# Editing a minibinder against PixA

A tyrosine sits on one of the strands of this binding site, in the company of glutamates, a methionine and loops bearing arginine. The target is the methionine-rich PixA inclusion body protein from Xenorhabdus, possibly a single domain of it.

Target sequence: MRNIDIMLAVKAEEIMNDYGKLSKDINKPVLITPSILNKNYLRLLPEDDSVVCVDEELTLSIKANIGDMIRLNVRSLNIETTYSAALVKIEPMNVMRDGVVSMVSLPVVESVVRSVATVDMKNTVDVDINTMKDYHWMIKVNDLPSVDRISTMYYLSTIAIYRDKMLMGYIALESGLILDHTVMM

Starting minibinder, 93 residues: SIIFDLADEMVDEMGRFSLVADNIKRELLRYQRERKWDNKEAAEEYLNKGIEASKQAIKDVEDEGDPDLDKVKELLKQILEEFIKLREELRAE

A model of the two together, with the target as the first chain:
């Protein structure tokens, strides 16, 4: 059992510059075409070779074992520090029907504490370690597809964009997830 | 949805059609999302894409000419019919 960590860095300022106004109704987020979102506004930051974006539309292939935990968060990727982004909903689009067992758990959010290192302006080698509250979403791998089959799970995720403390609005992100085997037999 | 069930049956028949099945399911899911959001024009575009994907898959199977693919072709034709039915229903609203 291992953790598979993924961060989506969102160019929140560029989105606001290009769209001007976003929906402030969480039930009516602005859908950005997946290929445009992937090309222009997102960066995927996987920790290892087990996470690969396999198409232009943000389909991720993740090499996993049963019992592995996929942990996902979102950050704003800005030079300026006033924009932030948060992943506020993850909804499976392949809505489970009665009696259908999903290969993964429903996404759940977990609160975490993150250590942040900063330099001292008077003496940069005197590094300050501070803590901050953070989060990640967790998706547990419960099963894997047959080796010779592709089975893509689709998600609709909602990202909130803030400037300082002001909600600028919501965007929708559509993505795909493919589970792949880690062992070649 | 009938399209989901047909797509799953197609993959059960021959696993190499799993990518085709996923593409078809994705267009249906996109259609369902746009209907939930009351976006009739976008919903029809995704039905058109599902129809196009189904027609292309049927053509590809016919071009192979392999009788072992007859069941897959039948399933694809049913998927196409279902997409067309959904589009007719949407246009009638």
């Amino acid at each position: 059992m291992r953790n598979i960590d993924i961060m989506l860095a969102v160019k929140a300022e560029e989105i606001m510059n290009d769209y001007g106004k976003l929906s402030k109704d969480i039930n009516k987020p602005v859908l950005i075409t997946p290929s445009i979102l992937n090309k222009n506004y997102l960066r995927l930051l996987p920790e290892d070779d087990s996470v690969v974006c396999v198409d232009e539309e943000l389909t991720l292939s993740i090499k996993a074992n049963i019992g592995d935990m996929i942990r996902l968060n979102v950050r704003s990727l800005n030079i300026e520090t006033t924009y932030s982004a948060a992943l506020v909903k993850i909804e499976p689009m392949n809505v489970m029907r009665d009696g259908v067992v999903s290969m993964v758990s429903l996404p759940v959010v977990e609160s975490v504490v993150r250590s942040v290192a900063t330099v001292d302006m008077k003496n940069t080698v005197d590094v300050d370690i501070n803590t901050m509250k953070d989060y990640h979403w967790m998706i547990k791998v419960n099963d894997l597809p047959s080796v010779d089959r592709i089975s893509t799970m689709y998600y609709l995720s909602t990202i909130a964009i803030y400037r300082d403390k002001m909600l600028m609005g919501y965007i929708a992100l559509e993505s795909g997830l493919i589970l792949d085997h880690t062992v070649m037999m | 949805s009938i399209i989901f069930d047909l797509a799953d049956e197609m993959v059960d028949e021959m696993g190499r059609f799993s990518l085709v099945a996923d593409n078809i399911k994705r267009e249906l899911l996109r259609y369902q999302r746009e209907r939930k959001w009351d976006n009739k024009e976008a919903a029809e575009e995704y039905l058109n894409k599902g129809i196009e994907a189904s027609k292309q898959a049927i053509k590809d199977v016919e071009d192979e000419g392999d009788p072992d693919l007859d069941k897959v072709k039948e399933l694809l034709k049913q998927i196409l019919e279902e997409f067309i039915k959904l589009r007719e229903e949407l246009r009638a609203e």

All structures and effects on binding here came from computer prediction, not laboratory tests.

The binder's second helix met that tyrosine, the target's Tyr154, while its first helix reached the target's Arg97 and Arg149. Each design below edited the best design so far and was compared with it.

## 1. p.Phe4Tyr and p.Arg33Leu

Owing to p.Phe4Tyr and p.Arg33Leu, the predicted complex weakened sharply. Phe4, in the first helix, had grazed the target's Asn94 and Arg97. Arg33, in the second, had packed against the target's Leu156 and formed a salt bridge with its Glu174, which leucine cannot do. No reliable pose emerged, and neither edit could be blamed alone.

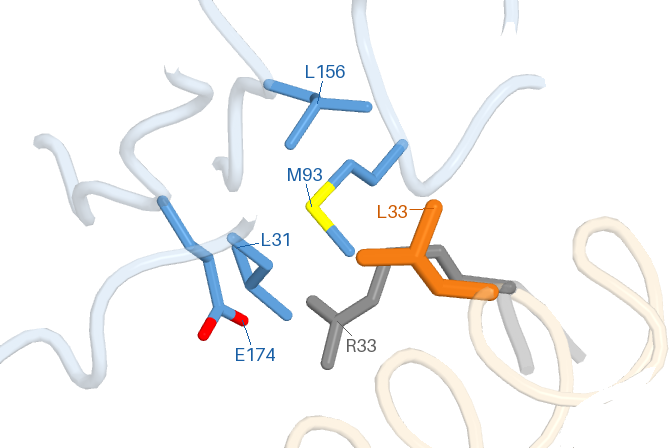
Here p.Arg33Leu appears beside Leu156 and Glu174, with the old side chain gray, the new one orange and target residues blue. Each close-up shows one of several predicted models, with close polar atoms joined by dashes; the text follows the consensus of the predictions, so the two can differ.

## 2. p.Asp5Glu

Predicted binding with p.Asp5Glu held about level. In the first helix, Asp5 had formed a salt bridge with the target's Arg97, whereas the longer glutamate only brushed it. That bridge seemed dispensable, but the edit was not kept.

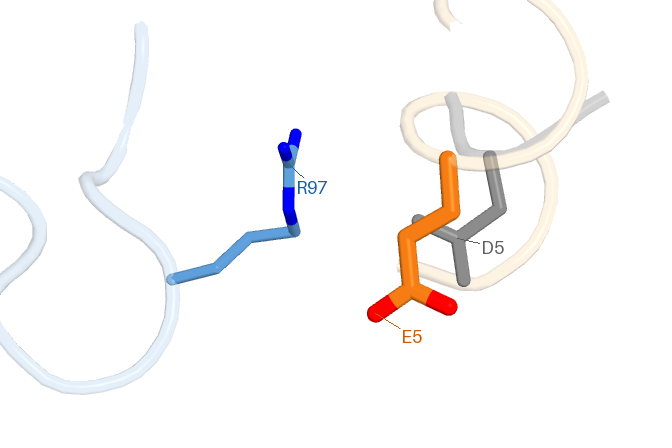
The p.Asp5Glu edit is shown with the target's Arg97.

## 3. p.Arg30Ala

This design modeled p.Arg30Ala, which appeared to impair binding severely. From the second helix, Arg30 had paired with the target's Glu57 and Glu174. Alanine offers neither charge nor reach, which probably explains why no dependable pose was found.

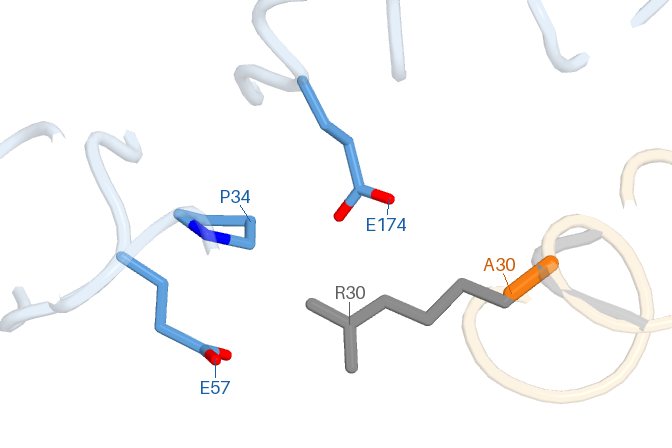
Laid onto the earlier design's pose, p.Arg30Ala is shown near the target's Glu57 and Glu174.

## 4. p.Ala53Leu

Basically, p.Ala53Leu pushed predicted binding upward, and it was carried forward. Neither residue at this third-helix position touched the target steadily, so contacts do not explain the gain. Leucine may have filled out the binder's own packing.

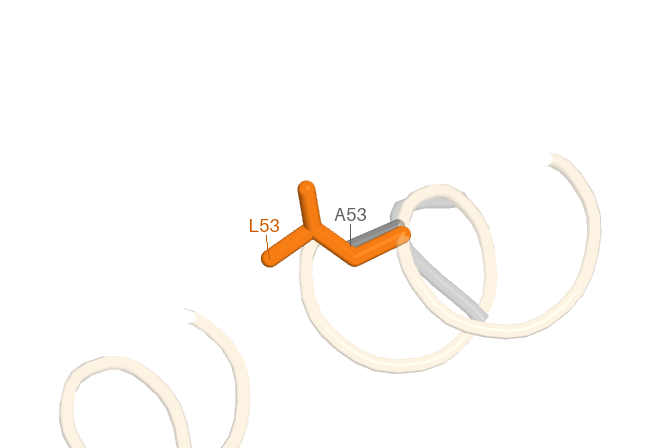
This view shows p.Ala53Leu, with no target residue close enough to draw.

## 5. p.Gly15Ala and p.Leu29Arg

With p.Gly15Ala and p.Leu29Arg, the modeled complex weakened greatly and had no trustworthy pose. Gly15, in the loop between the first two helices, had skimmed the target's Asp148 and Arg149. Leu29, in the second helix, had rested on the target's Met93, Asn94 and Tyr154. A charge may suit that largely nonpolar patch poorly, though the edits were not separated.

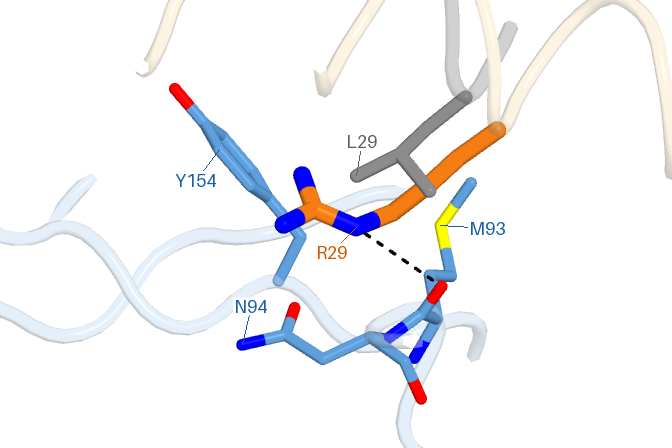
The target's Met93, Asn94 and Tyr154 accompany p.Leu29Arg.

## 6. p.Asp22Asn

Predicted binding with p.Asp22Asn worsened. Asp22, in the second helix, had packed against the target's Ser151 and Thr152, hydrogen bonding to the threonine's side chain and backbone. Asparagine kept the side-chain bond but traded the backbone bond for bonds to the target's Ile150 and Tyr154. The binder's Trp37 also left the target's Leu31. Aspartate's charged, hydrogen-bond-accepting tip apparently fitted this strand better.

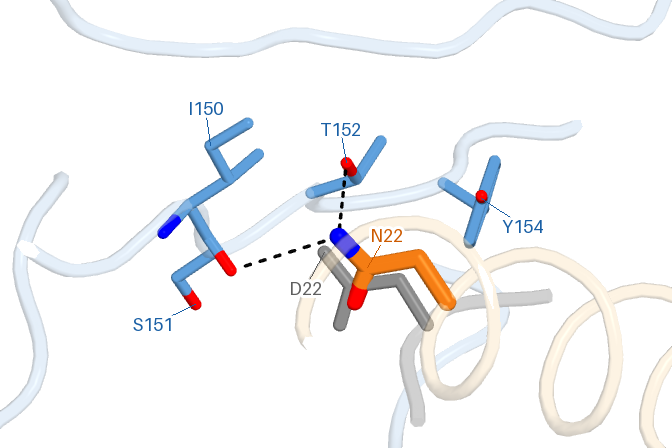
Here p.Asp22Asn is drawn with the target's Ile150, Ser151, Thr152 and Tyr154.

## 7. p.Asp12Tyr and p.Asp22Asn

Modeled together, p.Asp12Tyr and p.Asp22Asn appeared to impair binding heavily. Asn22 hydrogen bonded much as it had alone. In the first helix, Tyr12 scarcely reached the target's Arg149, Asp12's former salt-bridge partner. The drop exceeded that of p.Asp22Asn alone, suggesting that the acid at position 12 mattered.

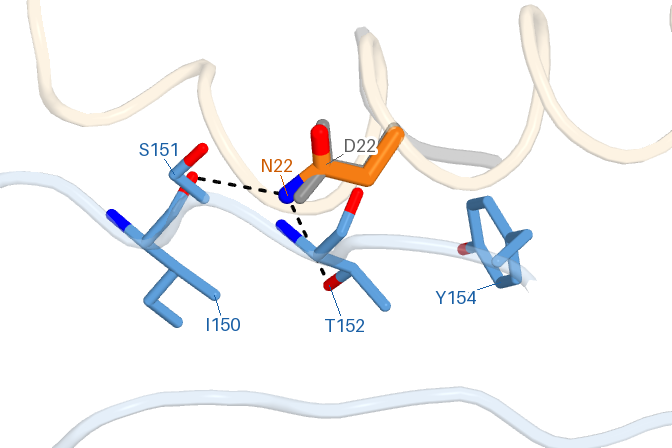
This design's p.Asp22Asn is shown with the target's Ile150, Thr152 and Tyr154.

## 8. p.Ser1Asn and p.Leu29Ile

Together, p.Ser1Asn and p.Leu29Ile pushed predicted binding far downward. The binder's N-terminus lost its faint touch on the target's Arg97. Ile29 retained the target's Met93 and Tyr154 but not Asn94, and the binder's Arg26 lost its bridge to the target's Glu174. Isoleucine's earlier branching may have shifted the helix, although its share of the loss is uncertain.

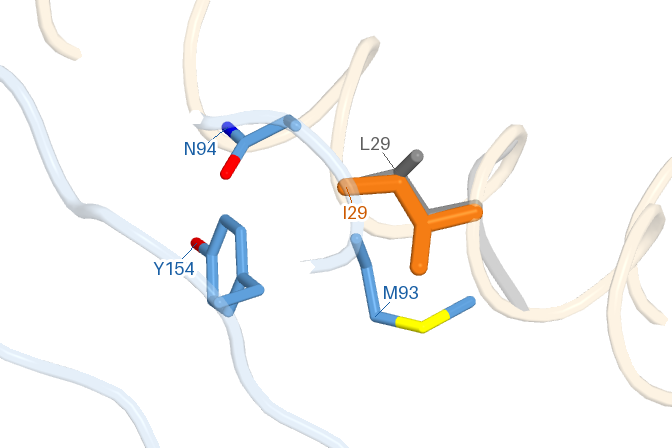
The p.Leu29Ile edit appears beside the target's Met93, Asn94 and Tyr154.

## 9. p.Arg26Lys

Owing to p.Arg26Lys, the predicted complex weakened. Like arginine, lysine at this second-helix position lay against the target's Tyr154 and paired with its Glu57. However, it lost the bridge to Glu174 and a hydrogen bond to Glu57's backbone. Arginine's broad guanidinium group can span several partners, so charge alone seemed insufficient.

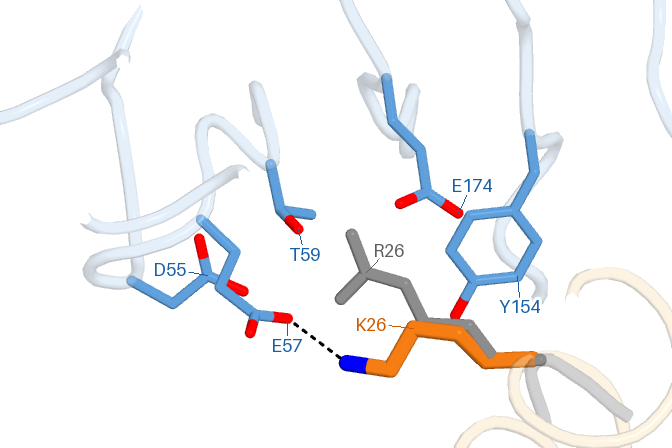
Here p.Arg26Lys is shown with the target's Glu57, Tyr154 and Glu174.

## 10. p.Asp22Arg

Expected binding with p.Asp22Arg worsened drastically, leaving no credible pose. Arginine is long, positive and a hydrogen-bond donor, so it probably could not reproduce aspartate's close fit against the target's Thr152.

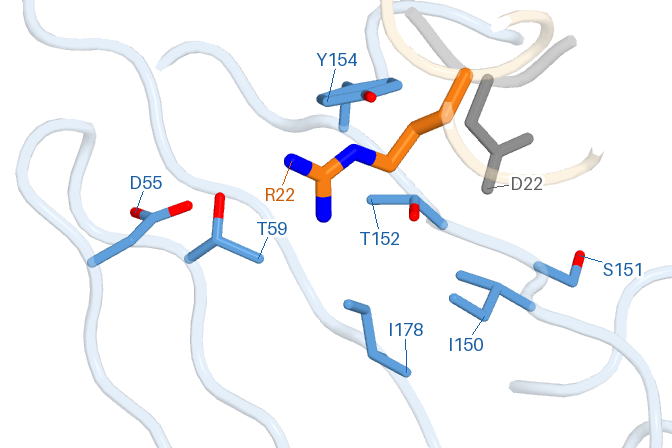
The target's Ser151, Thr152 and Tyr154 are drawn around p.Asp22Arg.

## 11. p.Ser18Ala

The edit modeled here was p.Ser18Ala, and it appeared to impair binding. Ser18, in the second helix, had nestled against the target's Arg149 and Ile150, hydrogen bonding to the latter's backbone. Alanine, lacking the hydroxyl, made only glancing contact with Ile150. The binder's Asp5, Val11 and Asp22 also lost contacts, suggesting that serine helped seat both helices.

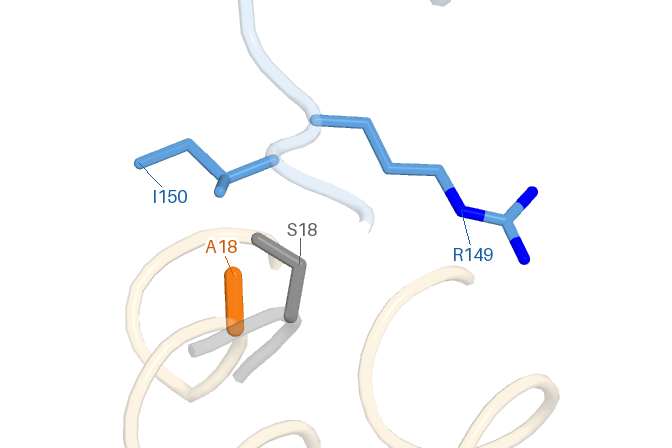
This close-up shows p.Ser18Ala with the target's Arg149 and Ile150.

## 12. p.Ser18Trp and p.Asp22Glu

Combining p.Ser18Trp and p.Asp22Glu sent predicted binding steeply downward, with no convincing pose. Both enlarged side chains that had bonded to the target's backbone, at Ile150 and Thr152 respectively. Crowding is plausible, but the responsible edit could not be singled out.

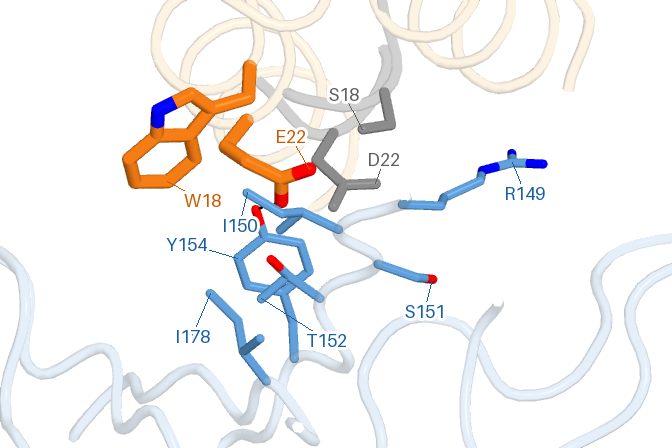
Both p.Ser18Trp and p.Asp22Glu appear with the target's Arg149, Ile150, Ser151 and Thr152.

## 13. p.Leu29Phe

Owing to p.Leu29Phe, the modeled complex weakened markedly. The ring touched the target's Met93 and Tyr154 but missed Asn94, and the binder's Arg26 lost its links to the target's Glu174 and Glu57 backbone. New contacts from the binder's Arg33, Lys36 and Trp37 did not compensate. The resemblance to the isoleucine design suggests that leucine's shape mattered.

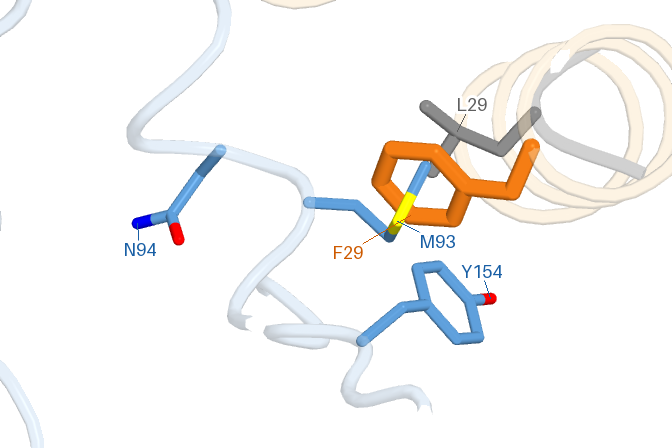
Here p.Leu29Phe is drawn with the target's Met93, Asn94 and Tyr154.

## 14. p.Gly15Pro

Predicted binding with p.Gly15Pro improved greatly, and the edit was kept. Proline packed against the target's Asp148 and Arg149, which glycine had merely skimmed. The binder's Asp22 gained a backbone hydrogen bond with the target's Tyr154, while Val11 lost its own to the target's Arg149. Proline's ring probably added contact surface while stiffening the loop.

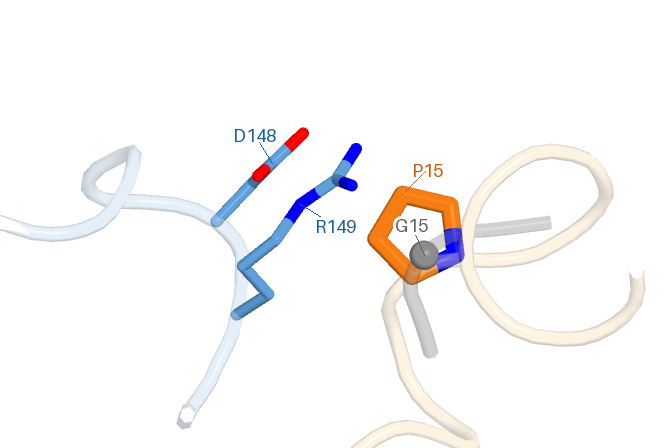
The p.Gly15Pro edit is shown beside the target's Asp148 and Arg149.

## 15. p.Ser18Arg

When p.Ser18Arg was modeled, it appeared to impair binding badly. Arginine still packed on the target's Ile150 but lost the backbone hydrogen bond. The binder's Val11, Pro15 and residue 18 itself all stopped packing against the target's Arg149. Bulk and charge repulsion may have pushed that loop away.

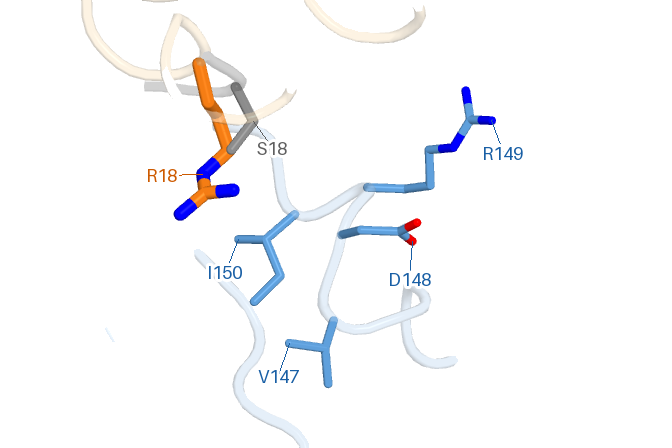
This view shows p.Ser18Arg with the target's Asp148, Arg149 and Ile150.

## 16. p.Ala7Phe and p.Gln56Lys

As a pair, p.Ala7Phe and p.Gln56Lys pushed predicted binding upward, and both were carried forward. Neither position, in the first and third helices respectively, contacted the target steadily before or after. However, the binder's Phe4 now packed against the target's Val95 and Arg97. The benefit was presumably indirect and cannot be credited to either edit alone.

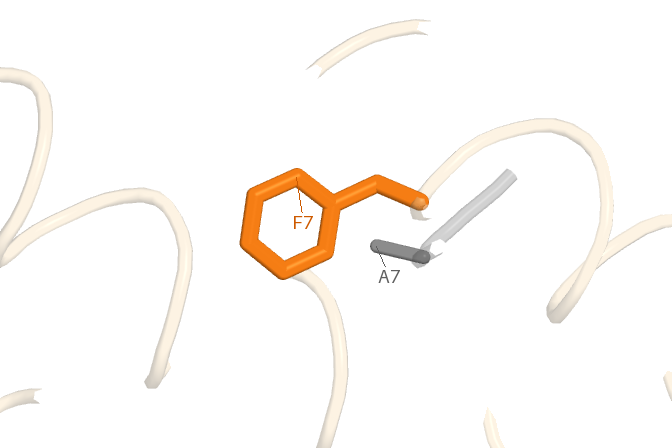
Here p.Ala7Phe is shown, with no target residue near enough to include.

## 17. p.Arg30Ser

With p.Arg30Ser, the predicted complex weakened substantially. Serine hydrogen bonded to the target's Glu174, but the salt bridges to that residue and Glu57 vanished. As with alanine, a short neutral side chain seemed a poor answer to these acids.

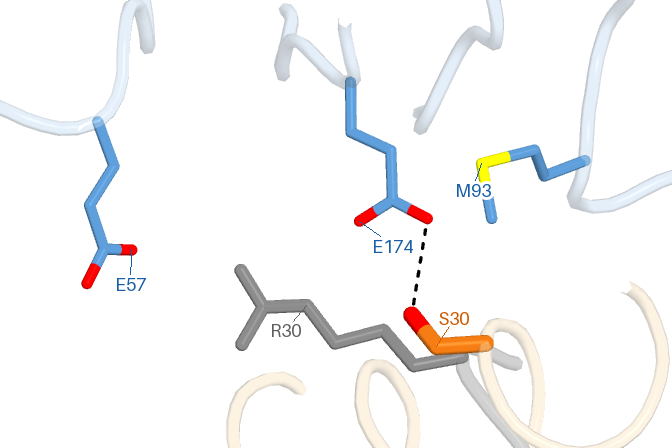
The target's Glu57, Met93 and Glu174 accompany p.Arg30Ser.

## 18. p.Arg33His

Predicted binding with p.Arg33His worsened sharply, and no reliable pose remained. Arg33 had packed against the target's Leu31 and Leu156 while bridging to its Glu174. Histidine, shorter and mostly neutral, probably could not do both jobs.

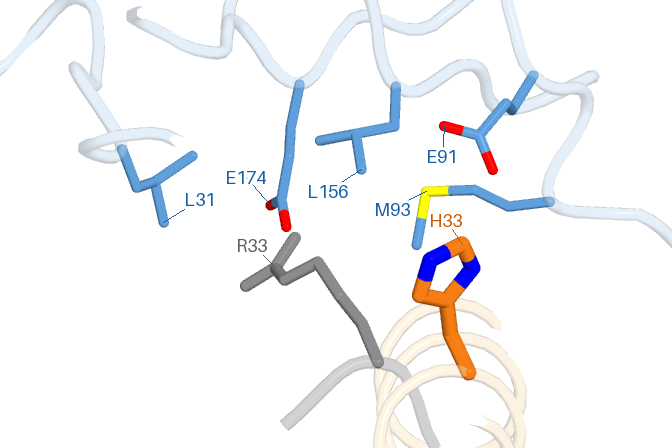
This close-up shows p.Arg33His with the target's Leu31, Leu156 and Glu174.

## What this target wants

Design 16 was the best overall, combining p.Ala7Phe, p.Gly15Pro, p.Ala53Leu and p.Gln56Lys. It had a confidently modeled interface and was predicted to bind far better than the start.

Final sequence: SIIFDLFDEMVDEMPRFSLVADNIKRELLRYQRERKWDNKEAAEEYLNKGIELSKKAIKDVEDEGDPDLDKVKELLKQILEEFIKLREELRAE

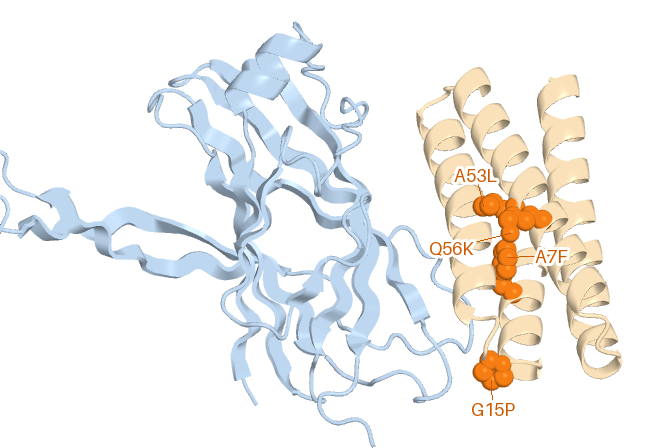
The final complex shows the target in pale blue, the binder in pale orange and the changed side chains as orange spheres.

The predictions favor an interface carried by the binder's second helix. Arginines at 26, 30 and 33 meet the target's Glu174, with the first two also reaching Glu57. Leu29 fits against the target's Met93, Asn94 and Tyr154. The short, polar Ser18 and Asp22 hydrogen bond to the target's backbone at Ile150 and Thr152.

Around the target's Arg149, the models favor proline at binder position 15 and probably an acid at 12. Binder position 5 tolerated either acid, and edits away from the interface also helped. The predictions argue against replacing the three arginines, reshaping Leu29, removing Ser18's hydroxyl or Asp22's charge, and putting bulky side chains at 18 or 22.